# Mutating a minibinder against archaeal ribosomal protein uS15

The target is the archaeal small ribosomal subunit protein uS15.

Target sequence: MARMHTRKRGRSGSKKVYGVQPSWIQYSKDEVINTIVNLKKSGVPPSVIGIKLRDQYGIPTVKAVLGMKLGKVLSEKGLKDDVPEDLGNLIKRYNNVAKHVELNPKDQANKRGRDLIMAKMLRLVKYYKRTGVLDEKWNLSKVLR

Starting binder sequence: GEEVKRILRKMRAIVLEMLVKASVRKHALEDEENGDYEEYQRVKRRIATYSDILNILSKLIAQ

Modelled complex:
């Protein structure tokens, strides 16, 4: 698969397609939207939704098919997460580490890890409040364990 | 559920909010060029206390 019709080696960017239709041409806009919605409702994070569309459905970008970014599609369907994905991942990590500390209260390494994750979350919350992505009244303590 | 556990969960949520607020204050003091060292140490002690209380409350809820 390293070669195309030009027989170039290695770094394959966008391919010129000769005689083979891209698989995503067979999907209507509504079908793509429904796939996105179903994946989001099943708990798939938006970054992974984009990867699955590319790898499993042959859709290179949501914008190429729908004319809008994946985040906007989710917003229009009412499925946009309350927090950005990176902050959400830190919240999940914090909650998992805090649970482990409850089970293993003498584990100083996990206590330090918990505290470091808290510091990272606070820096992201400050940034997102400053940029308007999060409301100034958004409360981190309401989403923690 | 028991009414006692409901009360304990409310108490835990309050202490968790106190922990987050103290952590915000600690972070702000760390960023100050001339941060108040005594206040920083007091905030660190409060955070440790809130963490201990959260552990106790979690154990009581689990019973």
């Amino acid at each position: 698969m390293a070669r195309m019709h030009t027989r170039k080696r290695g770094r394959s960017g966008s391919k010129k397609v000769y005689g083979v239709q891209p698989s995503w041409i067979q999907y209507s806009k509504d079908e793509v939207i429904n796939t996105i919605v179903n994946l989001k409702k099943s708990g798939v994070p938006p970054s992974v939704i984009g990867i699955k569309l590319r790898d499993q459905y042959g859709i290179p970008t949501v914008k190429a098919v729908l004319g809008m970014k994946l985040g906007k599609v989710l917003s229009e369907k009412g499925l946009k997460d309350d927090v950005p994905e990176d902050l959400g991942n830190l919240i999940k990590r914090y909650n998992n580490v805090a649970k482990h500390v409850e089970l293993n209260p003498k584990d100083q390494a996990n206590k330090r890890g918990r505290d470091l994750i808290m510091a990272k979350m606070l820096r992201l919350v400050k940034y997102y409040k400053r940029t308007g992505v999060l409301d100034e009244k958004w409360n981190l303590s309401k989403v923690l364990r | 559920g028991e009414e006692v556990k409901r009360i304990l969960r409310k108490m835990r949520a309050i202490v968790l909010e106190m922990l987050v607020k103290a952590s915000v204050r600690k972070h702000a003091l760390e960023d100050e060029e001339n941060g108040d060292y005594e206040e920083y140490q007091r905030v660190k002690r409060r955070i440790a206390t809130y963490s201990d209380i959260l552990n106790i409350l979690s154990k009581l809820i689990a019973q």

Every structure and every effect on binding described here is a computational prediction, not a measurement.

## Polar positions on both binder helices

The first candidate carries E17M, in the binder's first helix, where Glu17 rests against the target's Ser141. It underperforms the starting design in silico. No reliable binding pose emerges, so there are no contacts to explain why, and the starting design remains the current lead.

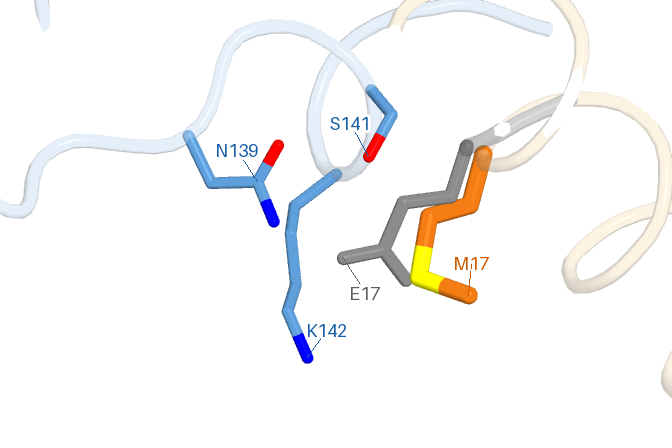
E17M near target Asn139, Ser141 and Lys142, with the old side chain in gray, the new one in orange and target residues in blue. Throughout, dashed lines are the polar contacts of just the one model drawn; some don't hold up in repeat predictions, and the text doesn't count them.

Further along that helix, H27W replaces a histidine that has no consistent contact with the target. This candidate underperforms by a wide margin. It cannot be placed on the target with confidence, perhaps because tryptophan's large ring needs more room than the site offers.

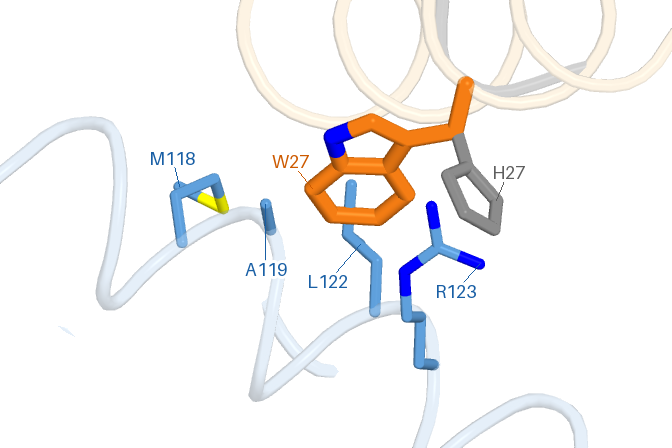
H27W laid onto the earlier design's pose, with target Met118, Ala119, Leu122 and Arg123.

On the binder's second helix, S58E changes a serine that hydrogen bonds to the target's Glu102. The result falls far below the current lead in silico. The pose is again uncertain, but placing one negative charge beside another is a plausible cause.

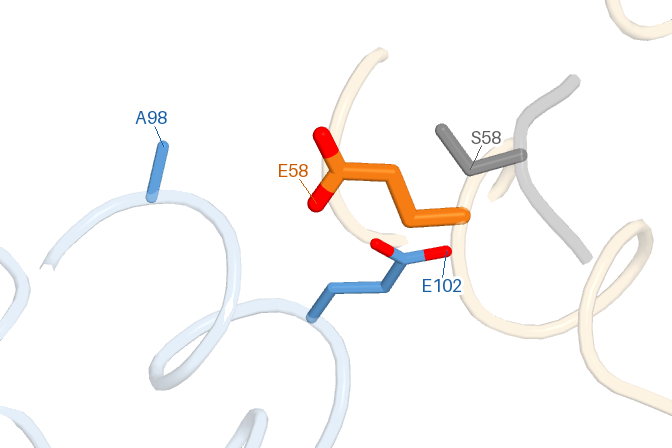
S58E beside target Ala98 and Glu102.

S51D alters another second-helix serine, one that only grazes the target's Arg114. The candidate outperforms the starting design and becomes the current lead. Its Asp51 forms salt bridges with target Lys111 and Arg114, so the gain probably comes from matching a positive patch that serine left largely unused.

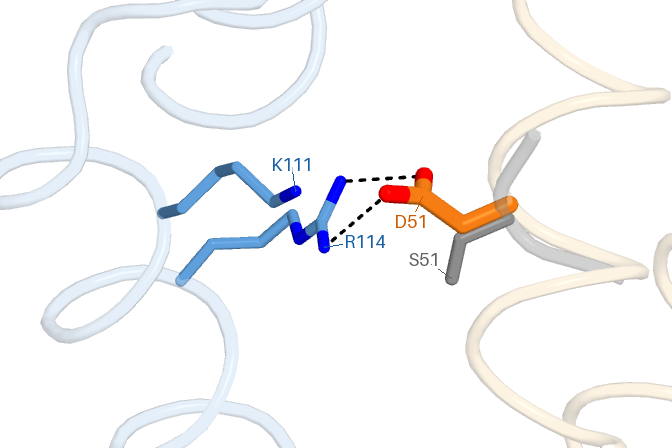
S51D with target Lys111 and Arg114.

In this new lead, the binder's His27 lies against target Arg123 and hydrogen bonds to it. With H27D, the design underperforms in silico. Asp27 does form a salt bridge with that arginine, but elsewhere binder Glu17 loses contact with target Ser141, and binder Arg12 comes close to the similarly charged target Arg145. The new ion pair may not repay the packing that is lost.

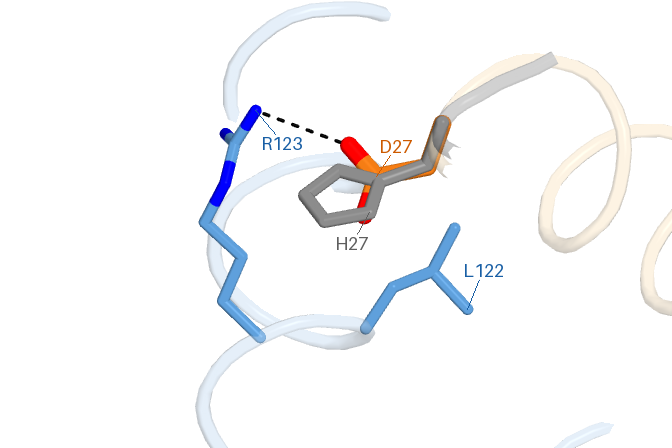
H27D next to target Leu122 and Arg123.

D51Y replaces the binder aspartate that pairs with target Lys111 and Arg114. This candidate strongly outperforms the current lead and takes its place. Tyr51 hydrogen bonds to target Tyr94 and lies against Arg114. The gain comes despite the loss of the salt bridges and of some packing by binder Glu17 and Ser58, and despite binder Arg12 approaching target Arg145. A likely reason is that tyrosine offers both a broad ring for arginine to lean on and a hydroxyl that reaches a more distant partner.

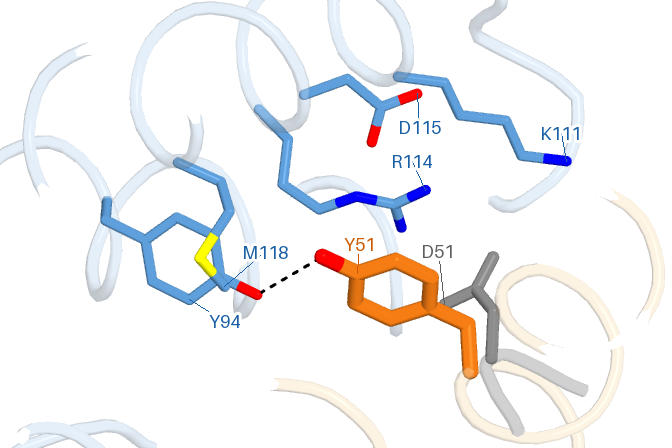
D51Y among target Tyr94, Lys111, Arg114, Asp115 and Met118.

## The first helix and the target's C-terminal region

V20L adds a carbon to the binder valine that nestles against target Leu140 and Ser141. In silico, it underperforms heavily. Leu20 keeps those partners and also reaches target Met118 and Leu144, while binder Glu17 gains hydrogen bonds to target Asn139 and Ser141. These added contacts do not explain the drop, and they show that touching more of the target need not mean a better fit.

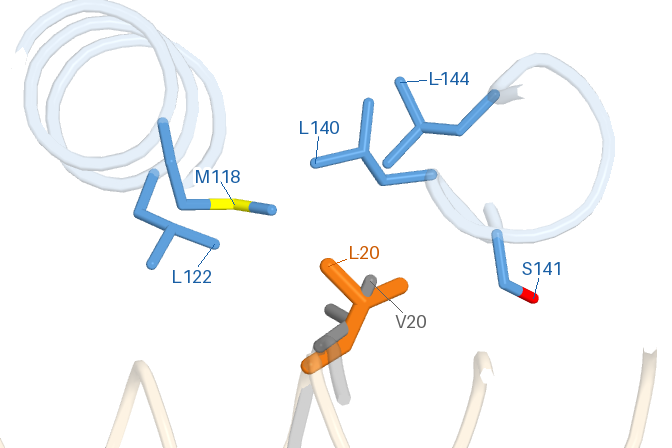
V20L with target Met118, Leu122, Leu140, Ser141 and Leu144.

R12E reverses the charge of binder Arg12, which forms a salt bridge with target Glu102 but also sits near the positive target Arg145. The candidate underperforms the current lead. Glu12 now leans on Arg145 and forms a salt bridge with it, an exchange that in this design may not make up for losing Glu102.

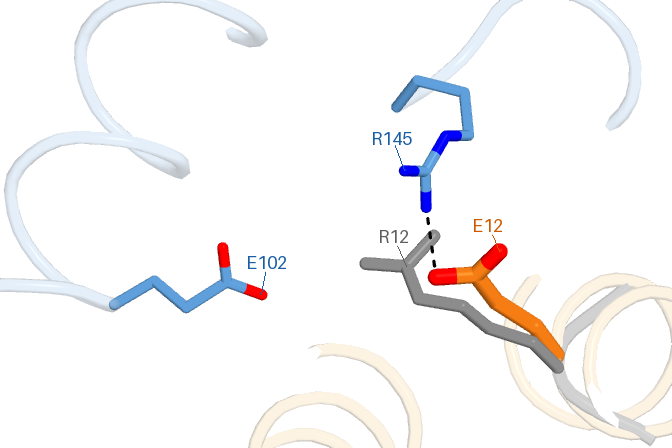
R12E with target Glu102 and Arg145.

E17A trims a binder glutamate that now only brushes target Asn139 and Ser141. The candidate performs about the same as the current lead, so the mutation is not kept. Ala17 makes only a glancing contact with Ser141, which suggests that the glutamate contributes little here.

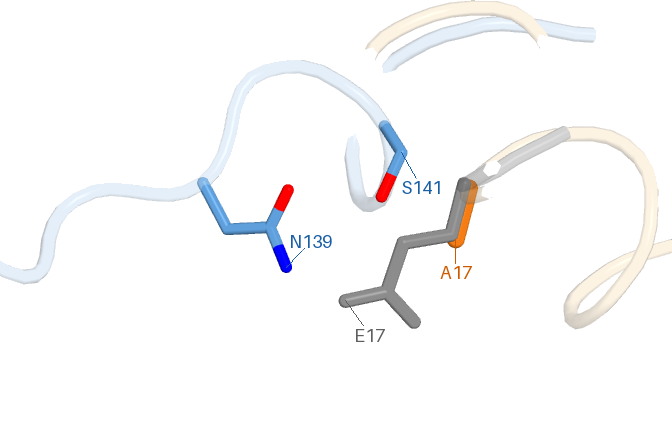
E17A near target Asn139 and Ser141.

V24E puts a charge where the binder's Val24 meets the target's Leu122. In silico it is roughly a tie, and the lead keeps its valine. Glu24 still rests on the same leucine, plausibly using the nonpolar stem of its side chain while the charged tip stays in water.

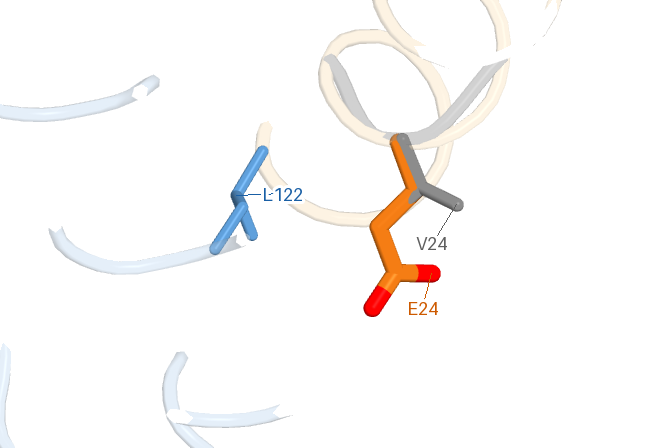
V24E beside target Leu122.

V20M swaps the binder valine that sits against target Leu140 and Ser141 for a long, flexible methionine. It underperforms by a large margin and yields no dependable pose. Taken with the leucine result, this suggests that being hydrophobic is not enough and that the site prefers valine's compact shape.

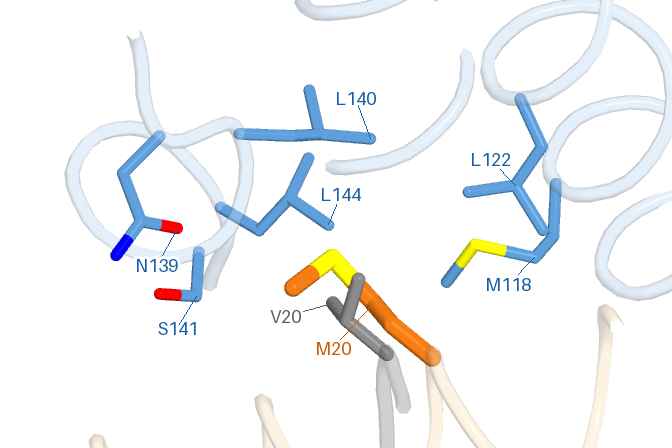
V20M among target Met118, Leu122, Asn139, Leu140, Ser141 and Leu144.

H27V returns to binder His27, which has no stable target contact in the current lead. The candidate outperforms that lead in silico, so Val27 is carried forward alongside Tyr51. The valine tucks against target Ala119 and Arg123, and binder Glu30 gains a salt bridge with that arginine. A small nonpolar side chain seems to suit this spot better than bulky tryptophan or charged aspartate, leaving the charge pairing to a neighbor.

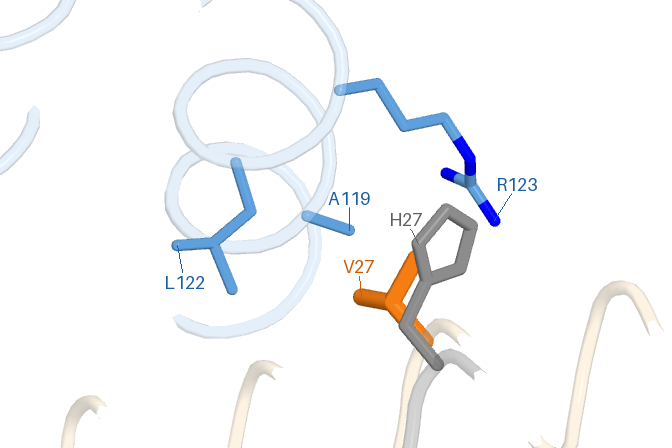
H27V with target Ala119, Leu122 and Arg123.

R12D puts a short acid in place of binder Arg12, still paired with target Glu102 and close to target Arg145. This one comes out about level with the current lead and is not adopted. Asp12 packs against Arg145 and forms a salt bridge with it, and binder Leu16 and Leu54 also pick up that arginine, Leu54 partly through a backbone hydrogen bond. These additions may offset the loss of Glu102 in a way R12E did not, although the two mutations were made in different leads.

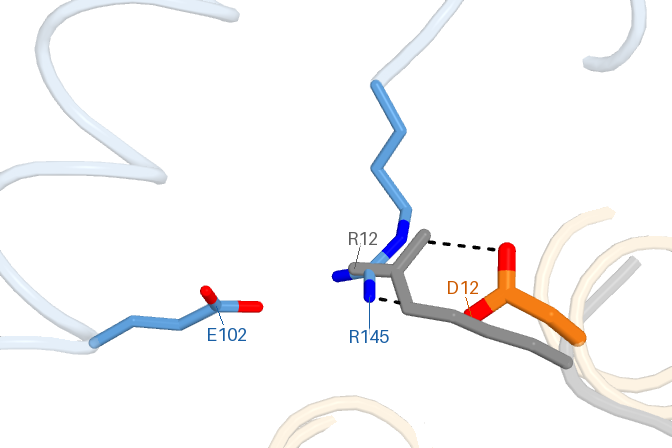
R12D near target Glu102 and Arg145.

## The second helix, facing target Tyr94 and Glu102

Y51E exchanges the binder tyrosine that hydrogen bonds to target Tyr94 and lies against Arg114. The candidate underperforms in silico. Glu51 keeps contact with Arg114 and adds a salt bridge to it, but it loses Tyr94 and sits near the negative target Asp115. Both acids have now ranked below tyrosine here, suggesting that its ring and hydroxyl are worth more than an ion pair.

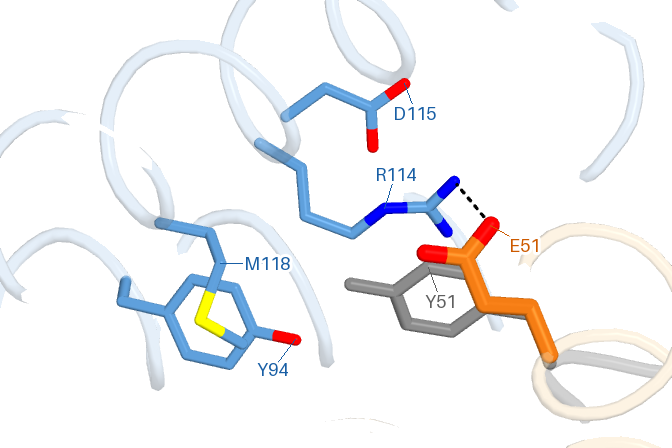
Y51E among target Tyr94, Arg114, Asp115 and Met118.

One helical turn away, N55Y enlarges a binder asparagine that scarcely reaches target Glu102. Performance is essentially unchanged, and the current lead stands. Tyr55 does settle against Glu102, but an aromatic ring beside a glutamate apparently adds little.

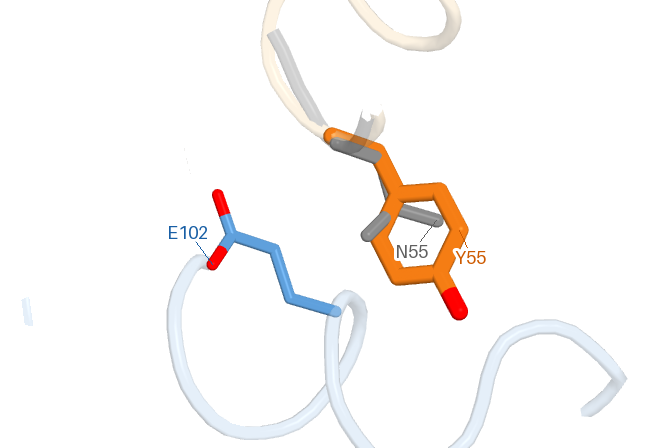
N55Y beside target Glu102.

## The middle of the first helix

V20N places a polar amide at binder Val20, which in the current lead contacts target Ser141. It greatly underperforms in silico. The binder adopts a different pose, with Asn20 touching and hydrogen bonding to target Asn139. Asparagine is close to valine in size, so the original arrangement probably depends on nonpolar character as well as shape.

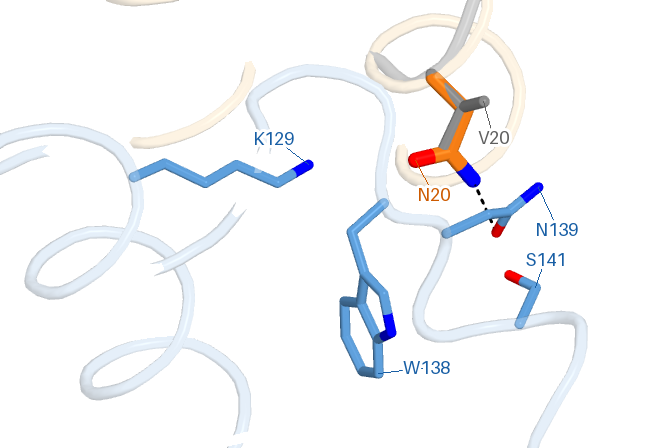
V20N, with the old binder laid onto the new pose, near target Lys129, Trp138, Asn139 and Ser141.

S23M lengthens the small binder serine that sits against target Met118. Compared with the current lead, it underperforms sharply. Met23 still contacts Met118 but gains no new partner, and binder Glu30 loses its salt bridge with target Arg123. The extra bulk may keep the helix from seating as it did before.

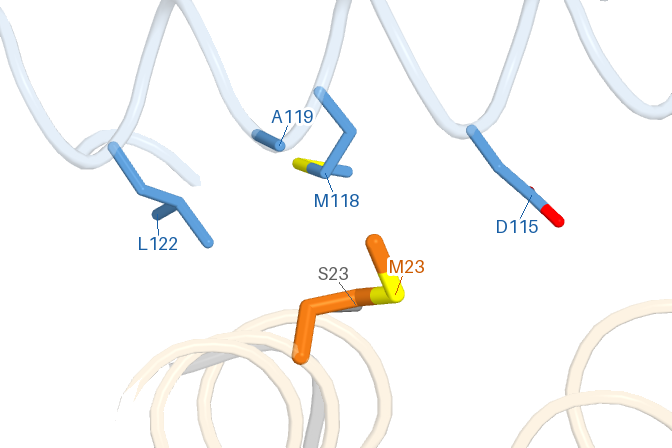
S23M with target Asp115, Met118, Ala119 and Leu122.

## The interface as a whole

The best design overall is H27V/S51Y, with position 51 reached by way of aspartate. It far outperforms the starting design in silico, and its interface is predicted with confidence.

Final binder sequence: GEEVKRILRKMRAIVLEMLVKASVRKVALEDEENGDYEEYQRVKRRIATYYDILNILSKLIAQ

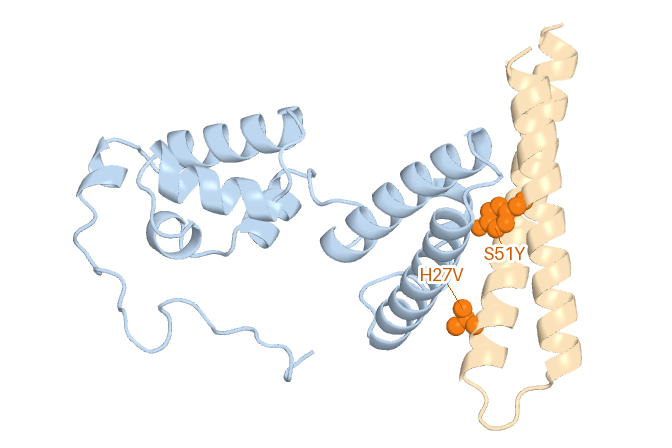
The whole final complex, with the target in pale blue, the binder in pale orange and the side chains changed by H27V/S51Y as orange spheres.

Against this target, the predictions favor a first helix with a mostly nonpolar, modestly sized face. Binder Leu16 meets target Leu144, Val20 meets target Ser141, Ser23 meets target Met118, Val24 meets target Leu122, and Val27 meets target Ala119 and Arg123. Charged residues flank this strip, with binder Arg12 pairing with target Glu102 at one end, and binder Glu30 and Asp31 pairing with target Arg123 at the other.

On the second helix, they favor tyrosine at binder position 51, where it can reach target Tyr94 and Arg114, and serine at 58 to hydrogen bond with target Glu102. The binder has some freedom elsewhere, since aspartate at 12, alanine at 17, glutamate at 24 and tyrosine at 55 each leave predicted binding about the same.

The predictions argue most strongly against longer or polar replacements for binder Val20, bulky side chains at 23 and 27, and glutamate at 58. They also disfavor methionine at 17, glutamate at 12 and aspartate at 27. At positions 27 and 51, a well-fitting uncharged side chain is predicted to serve the binder better than an acid that forms a salt bridge.